User: The target is a DUF3253 domain-containing protein from Spirochaetia.

Target sequence: MKCYGPGKDPTLREETITMDEREQVLRDILQIFKSNGVKAGDVMDKKQMMDEIKSWPQERKLMVRDAWHMLVGNGLIQEGDPAGPRLTPRGEQFMNS

Starting nanobody, numbered sequentially along the chain: QVQLQESGGGLVQPGSSLRLSCAASGFDFEFYDMHWVRQAPGKGPEWVSIIFSFVGITNYATSVKGRFSISRDNPSKTLYLQMNSLRPEDSAVYYCARSDGSGGGSSSLSALDYRGQGTQVTVSS

The two are predicted to dock like this:
């Protein structure tokens, strides 16, 4: 299991959260991309994604913040476009595996 | 090009209120926990408050709890800090800051990756 960022003190307490739980929320986010037909190079509409996530249980929503950082940090999505995140080719491969 | 820009500071008397704003750009603001931190002259940085993404959870340093209120407006990508009942010891440069995703949900300064330039708050009788 990998912790975020070297030397981060509070991440030690979150090491009890299994990678399976974080990976599942990461995959749930990408499922939104997939169900909306987003392919590599496309931008996922952020408003629609936010609307879908708002209906999730609170405990899952709390994991979105960690999952989002994993998506960006592993290069599965790319930030910058005002309309929303862009799916990368690596992200598409991961989404479809 | 993550950018954070604070505003709304000033010189006020004890007991006054101020509302700070932080304009965010260059990242998907809505997905990040956001913080306020402050630094008084001659002191190290002090964590002040957090607001979580998606959920309505907030938390505060004990020194400001009950007087300060953090909020966010995701459509305008803006973070706020309402400061009431200001005291001279609240004088500091206030920074908004973004969580780096390490899961530090409260007072950890090391879990922050970007800060703005800061806005000066001075409370003086």
């Amino acid at each position: 299991m990998k912790c975020y960022g070297p030397g981060k003190d509070p991440t030690l307490r979150e090491e009890t959260i299994t990678m399976d739980e974080r990976e599942q929320v990461l995959r749930d986010i990408l499922q939104i991309f997939k169900s909306n037909g987003v392919k590599a190079g496309d931008v996922m509409d952020k408003k629609q994604m936010m609307d879908e996530i708002k209906s999730w249980p609170q405990e899952r929503k709390l994991m979105v913040r960690d999952a989002w950082h994993m998506l960006v940090g592993n290069g599965l999505i790319q930030e910058g476009d005002p309309a929303g995140p862009r799916l990368t080719p690596r992200g598409e491969q991961f989404m479809n595996s | 090009q993550v950018q954070l820009q604070e505003s709304g500071g000033g010189l006020v008397q004890p007991g006054s209120s101020l509302r700070l704003s932080c304009a965010a750009s260059g990242f998907d603001f809505e997905f990040y926990d956001m913080h306020w931190v402050r630094q008084a002259p001659g002191k190290g940085p002090e964590w002040v408050s957090i607001i979580f993404s998606f959920v309505g959870i907030t938390n505060y340093a004990t020194s400001v709890k009950g007087r300060f209120s953090i909020s966010r407006d995701n459509p305008s990508k803006t973070l706020y800090l309402q400061m009431n009942s200001l005291r001279p010891e609240d004088s500091a440069v206030y920074y908004c800051a973004r969580s780096d995703g390490s899961g530090g949900g409260s007072s950890s300064l090391s879990a922050l990756d970007y800060r703005g330039q800061g806005t000066q708050v001075t409370v003086s009788s």

Expert: All structures and effects described here come from computation, not from experiment.

User: The first round is F31I/S110V. What happens?

Expert: Binder Phe31, in CDR1, rests against target Lys46, Met49, Met50, Ile53, Val64 and Trp68, while Ser110 in CDR3 has no stable contact. Predicted affinity decreases sharply, and the variant cannot be placed reliably. Isoleucine may fit this largely hydrophobic patch less well than a flat ring, though the two substitutions are not separated.

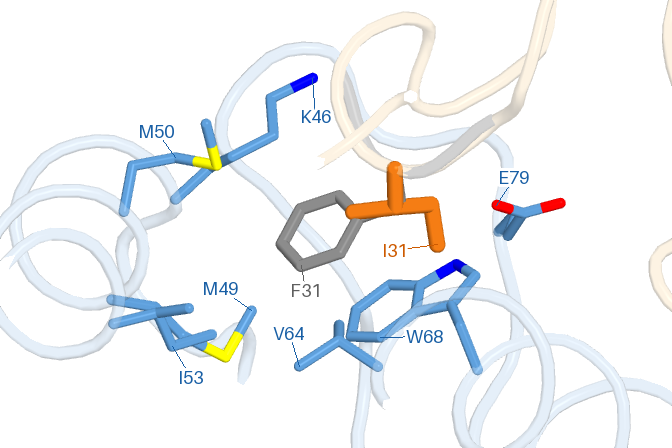
F31I near target Met50, Ile53 and Trp68, with the old side chain gray, the new one orange and target residues blue. Throughout, dashed lines are the polar contacts of just the one model drawn; the discussion ignores those that don't recur across predictions.

User: What about F31L/F54L?

Expert: Binder Phe54, in CDR2, shares target Met50, Ile53 and Val64 with Phe31 and also touches target Lys61. This variant is expected to be a much weaker binder. No dependable binding mode emerges. Leucine preserves hydrophobicity, so lost volume or shape at one or both sites is the likely cost.

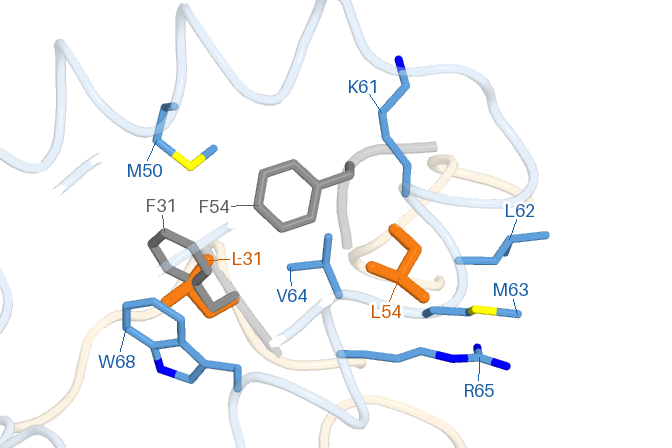
F31L/F54L beside target Met50, Lys61, Val64 and Trp68.

User: And Y32N?

Expert: Tyr32 in CDR1 lies against target Trp68, His69 and Glu79, hydrogen bonding to the glutamate. The substitution is predicted to be strongly deleterious, leaving the complex poorly defined. Asparagine can form hydrogen bonds, but is probably too short to replace both the hydroxyl's reach and the ring's packing.

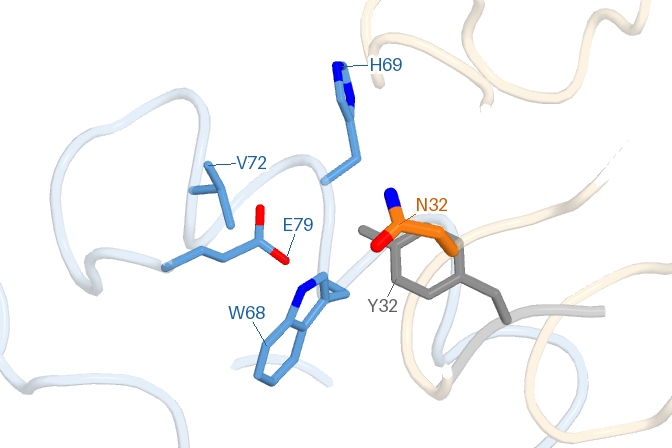
Y32N with target Trp68, His69, Val72 and Glu79.

User: How does D28I fare?

Expert: Asp28 in CDR1 forms a salt bridge with target Lys46, touches Trp68 and makes a backbone hydrogen bond to Glu79, despite their like charges. Predicted affinity decreases greatly, with no trustworthy pose. Losing the salt bridge plausibly outweighs any relief from repulsion.

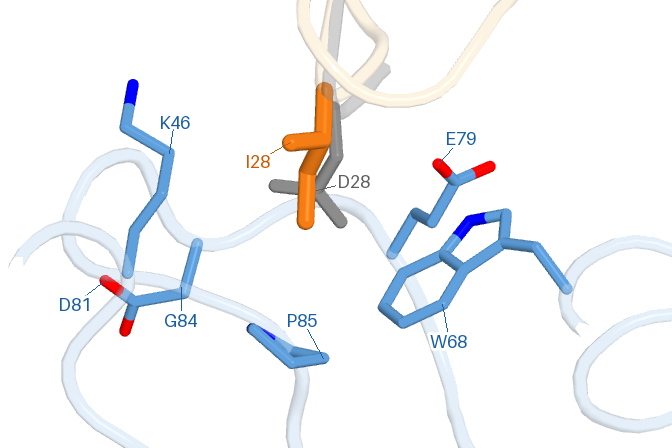
D28I near target Lys46, Trp68 and Glu79.

User: What does F31L/G101S do?

Expert: It alters binder Phe31 on the hydrophobic patch and Gly101 in CDR3, which has a backbone hydrogen bond to target His69. A far weaker binder is expected, and its contacts are uncertain. Poorer packing by leucine or reduced backbone freedom with serine could be responsible. The starting design remains the reference.

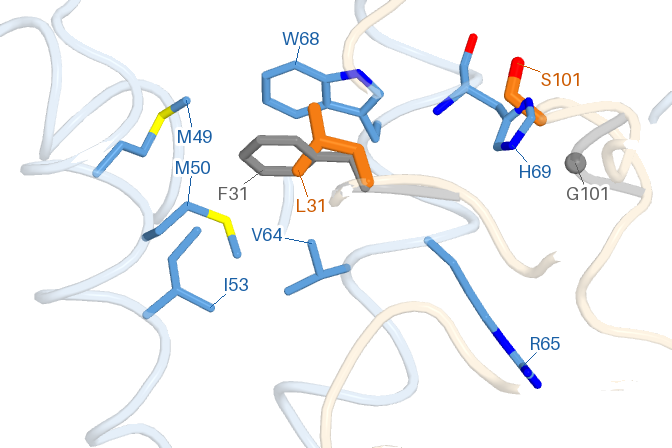
F31L/G101S with target Met50, Val64, Trp68 and His69.

User: What comes of F52I/S110E?

Expert: Phe52 in CDR2 contacts target Leu62 and Arg65, whereas binder Ser110 has no regular partner. Predicted affinity increases, making this the reference. Ile52 keeps the contact with Arg65, and Glu110 gains nothing lasting. A smaller side chain may sit more easily beside the arginine, or the added charge may help indirectly, but neither substitution can be credited alone.

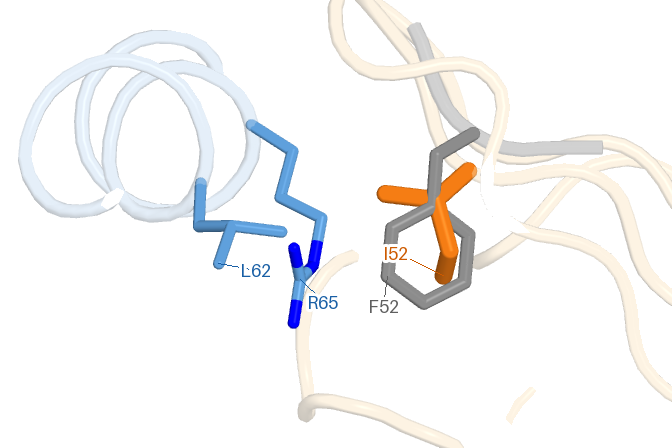
F52I beside target Leu62 and Arg65.

User: How about Y32G/D100I?

Expert: Binder Tyr32 engages target Trp68, His69 and Glu79, and Asp100 in CDR3 makes a backbone hydrogen bond to His69. The pair is predicted to be highly deleterious. There is no reliable structure, but removing the tyrosine's side chain is a plausible cause, consistent with Y32N.

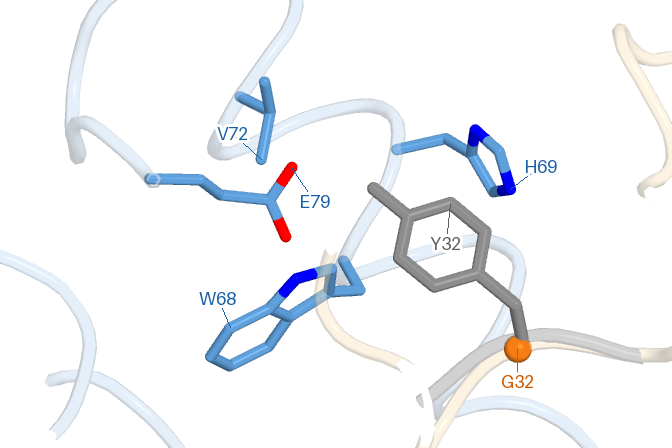
Y32G near target Trp68, His69 and Glu79.

User: And D100S?

Expert: This replaces the same binder aspartate next to target His69. The variant is expected to be a stronger binder and becomes the reference. Ser100 retains the backbone hydrogen bond, so the contacts do not explain the gain. A small, neutral, polar residue may be easier to accommodate here than a charged one.

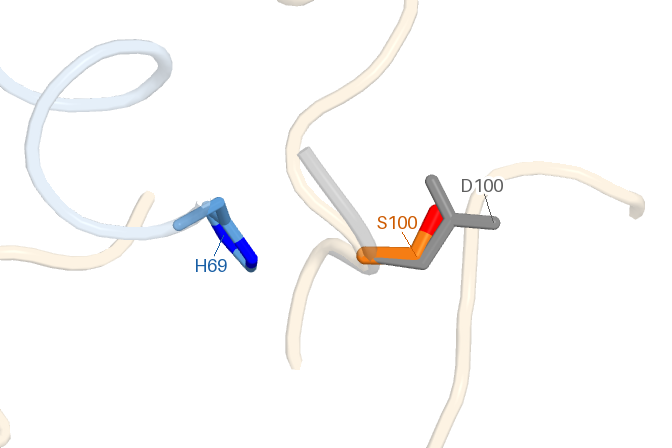
D100S beside target His69.

User: What is the effect of G26Q?

Expert: Gly26 in CDR1 only grazes target Glu79 and Gly80. The substitution is predicted to be neutral and is not kept. Glutamine makes the same faint contacts, suggesting that this position lies at the rim of the interface.

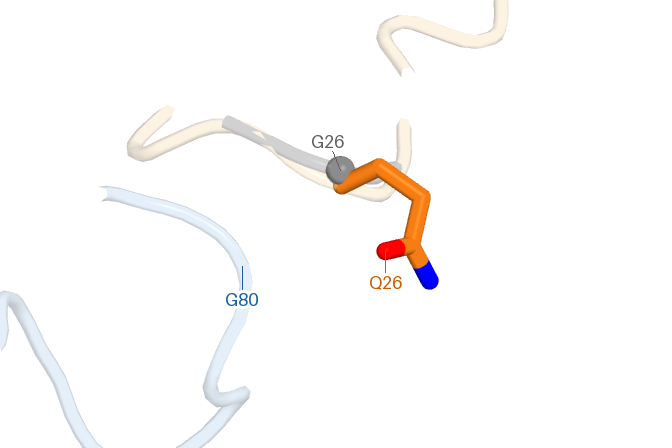
G26Q near target Gly80.

User: What happens with I52V/G104L?

Expert: In the reference, binder Ile52 only brushes target Leu62 and Arg65, and Gly104 in CDR3 has no consistent contact. Predicted affinity decreases, so the reference stands. Val52 makes similarly light contact, while Leu104 now lies against target Ile17 and Arg65. Added contact is thus no guarantee of improvement: leucine might constrain the loop, or valine might be too small.

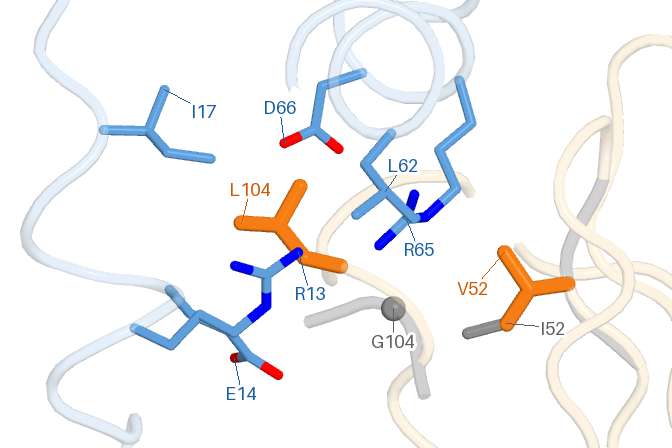
I52V/G104L with target Ile17, Leu62 and Arg65.

User: And F54L/G104E?

Expert: Binder Phe54 touches target Met50, Ile53, Lys61 and Val64, while binder Gly104 lacks a steady partner. This combination is predicted to be beneficial and is carried forward as the reference. Leu54 keeps those contacts except Ile53, and Glu104 just reaches target Leu12. The contacts do not reveal which substitution helps. Since leucine is tolerated here, F31L looks the likelier problem in the earlier F31L/F54L round.

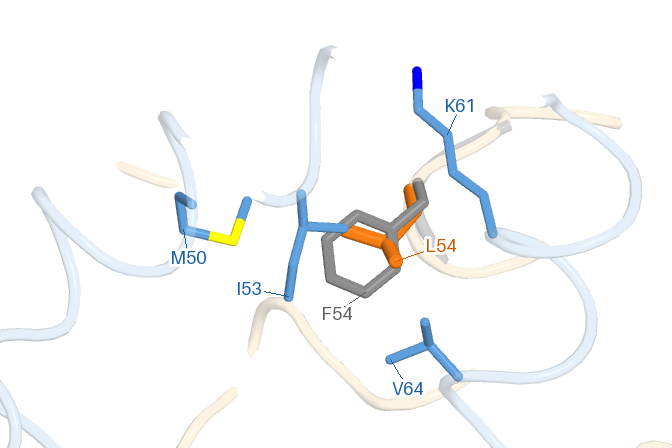
F54L among target Met50, Ile53, Lys61 and Val64.

User: What does S107T do?

Expert: Ser107 in CDR3 has no persistent contact with the target. Predicted affinity is essentially unchanged, and the reference keeps serine. Threonine skims target Cys3, probably too lightly to matter.

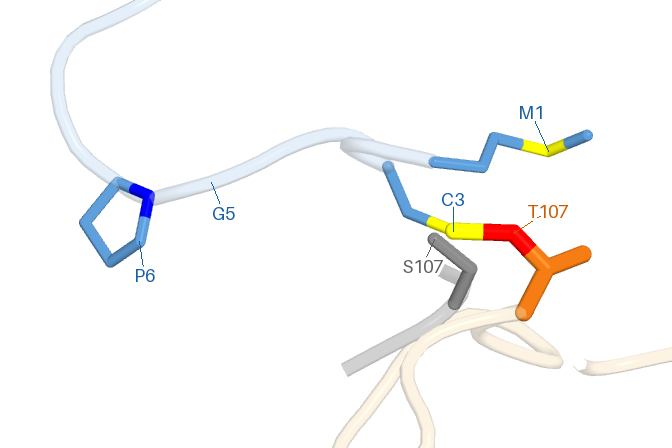
S107T near target Met1, Cys3, Gly5 and Pro6.

User: How does F31V/V55M turn out?

Expert: Binder Phe31 now contacts target Lys46, Met50, Ile53, Val64 and Trp68, and Val55 in CDR2 meets target Gln58, Lys61 and Leu62. The variant is expected to be a much weaker binder, with no settled position on the target. Valine probably underfills the space left by the ring, although the longer methionine may also contribute.

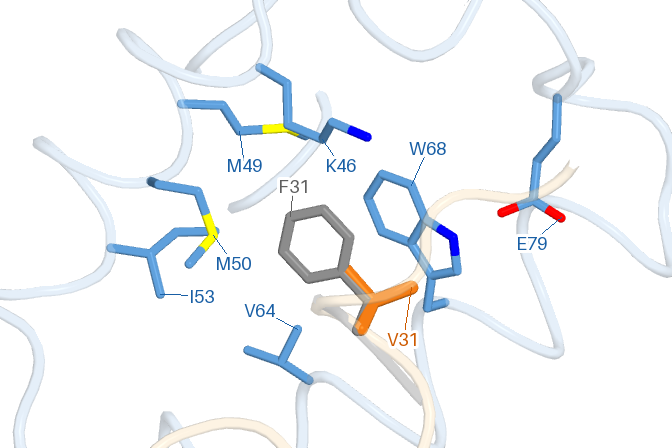
F31V with target Lys46, Met50, Ile53, Val64 and Trp68.

User: What about D28F?

Expert: Binder Asp28 still pairs with target Lys46 and touches Trp68 and Glu79. Predicted affinity decreases steeply. Phe28 contacts those residues plus target Gly84 and Pro85, but cannot form the salt bridge, and the nanobody shifts. Binder Asp33 gains packing against target Arg65, and binder Ser102 a backbone hydrogen bond to target Asp66. Meanwhile, binder Phe31 and Val55 lose target Lys46 and Leu62, respectively. Together with D28I, this suggests that hydrophobic bulk cannot replace the charge pair.

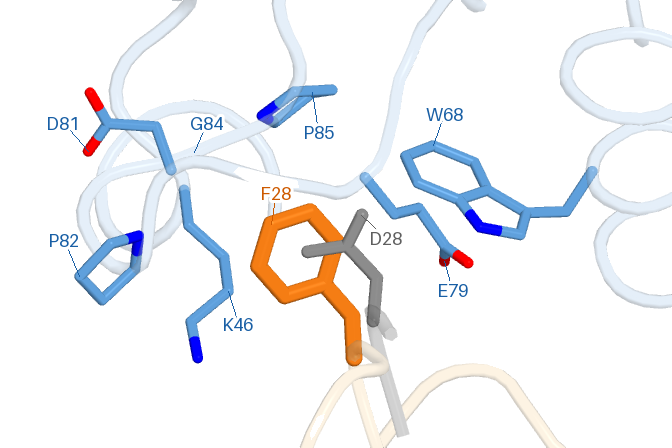
D28F near target Lys46, Trp68, Glu79, Gly84 and Pro85.

User: And L54Y/S107L?

Expert: Binder Leu54 sits against target Met50, Lys61 and Val64, while binder Ser107 has no stable partner. These substitutions are predicted to be severely deleterious, and no clear pose results. Phenylalanine fits at position 54 in earlier designs, so a ring alone is unlikely to be the obstacle. Tyrosine's hydroxyl may be awkward to bury, or Leu107 may disturb CDR3.

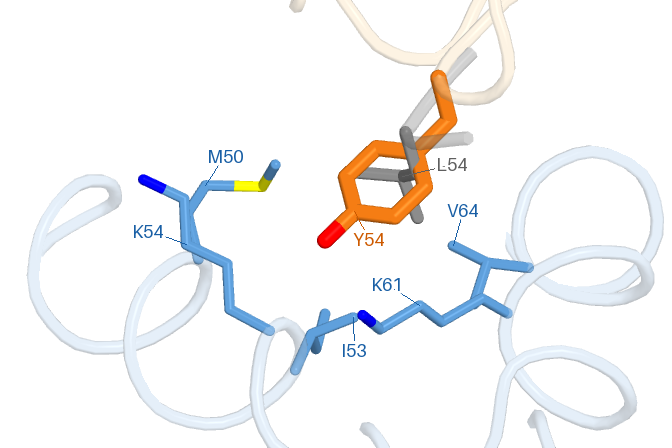
L54Y beside target Met50, Ile53, Lys61 and Val64.

User: What follows from V55H/T58N?

Expert: Binder Val55 contacts target Gln58, Lys61 and Leu62, and binder Thr58, also in CDR2, makes no lasting contact. A far weaker binder is expected. His55 hydrogen bonds to target Gln58 and keeps Leu62 but loses Lys61, while binder Asn58 stays unengaged. The nanobody moves, separating its Phe31 from target Lys46 and its Leu54 from target Lys61. The new bond apparently fails to offset the disturbed packing, though either substitution could cause the movement.

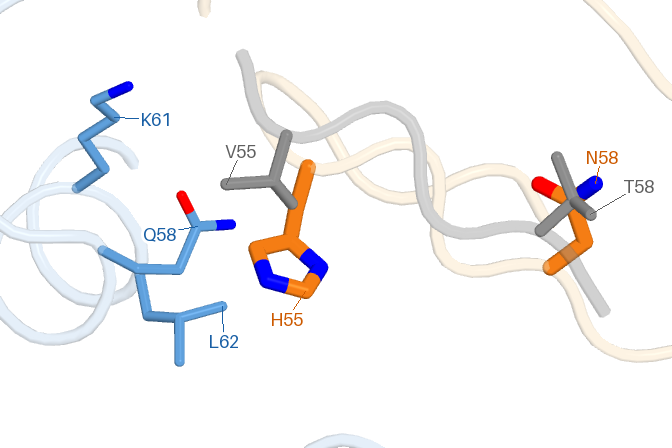
V55H/T58N with target Gln58, Lys61 and Leu62.

User: How does F31I/Y32T fare?

Expert: Both CDR1 rings touch target Trp68, with Phe31 extending to the patch around target Met50 and Tyr32 bonding to target Glu79. Predicted affinity decreases drastically, and the binding mode is unresolved. Smaller, branched side chains probably cannot cover the same surface, in line with earlier rounds at both positions.

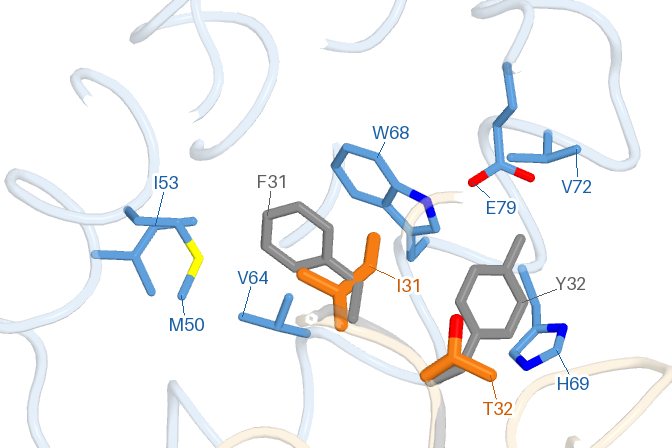
F31I/Y32T near target Met50, Trp68, His69 and Glu79.

User: And F31W?

Expert: Binder Phe31 is surrounded by target Lys46, Met50, Ile53, Val64 and Trp68. Tryptophan is predicted to be strongly deleterious and gives no credible pose. This round isolates position 31 and suggests that aromaticity is not enough: the site seems to favor phenylalanine's particular size and shape.

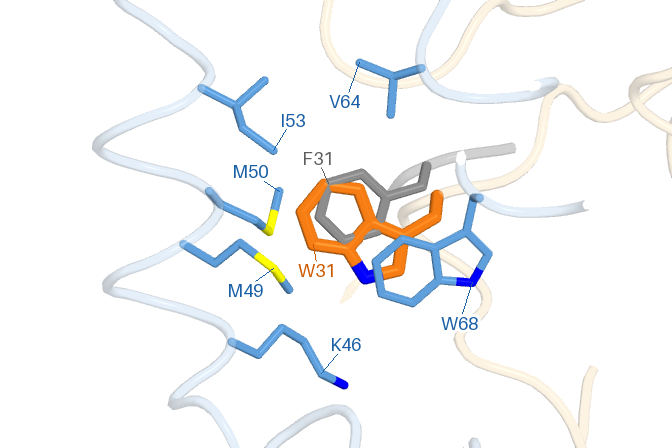
F31W among target Lys46, Met49, Met50, Ile53, Val64 and Trp68.

User: Which design is best overall?

Expert: It is the reference carrying F52I/F54L/D100S/G104E/S110E. It is expected to be a much stronger binder than the start, and its interface is modelled with moderate confidence.

Final sequence: QVQLQESGGGLVQPGSSLRLSCAASGFDFEFYDMHWVRQAPGKGPEWVSIIISLVGITNYATSVKGRFSISRDNPSKTLYLQMNSLRPEDSAVYYCARSSGSGEGSSSLEALDYRGQGTQVTVSS

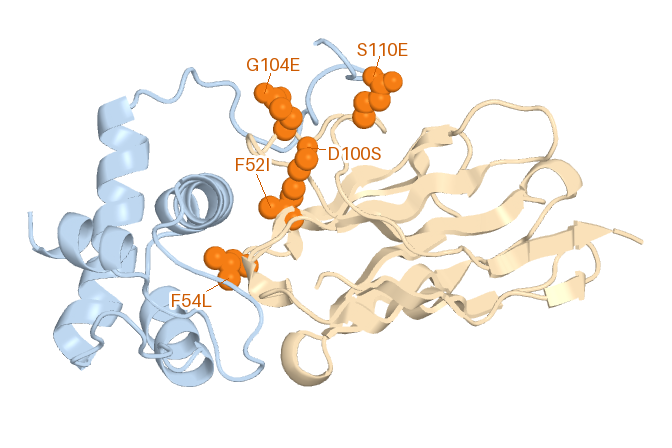
The final complex, with the target pale blue, the binder pale orange and side chains that differ from the start as orange spheres.

User: What does this target want from a binder?

Expert: The predictions favor a CDR1 with Phe31 on the hydrophobic patch of target Met50, Ile53, Val64 and Trp68, and with Tyr32 lying against Trp68 and bonding to target Glu79. Acidic binder residues flank these rings: Asp28 and Glu30 pair with target Lys46, and Asp33 with target Arg65, although only Asp28 is probed by substitution.

In CDR2, they favor moderately sized aliphatic side chains, Ile52, Leu54 and Val55, along the target helix spanning Gln58 to Arg65. In CDR3, serine is preferred to aspartate at position 100, and Ser100 and Gly103 make backbone hydrogen bonds to target His69 and Asp66, respectively. Binder Glu104 and Glu110 accompany the CDR2 substitutions, so their separate contributions are unknown.

The predictions argue against resizing the rings at binder positions 31 and 32, making position 28 hydrophobic and, less certainly, placing tyrosine at 54 or larger residues at 55. Extra contacts appear to be worth little when they displace the central packing or cost a salt bridge.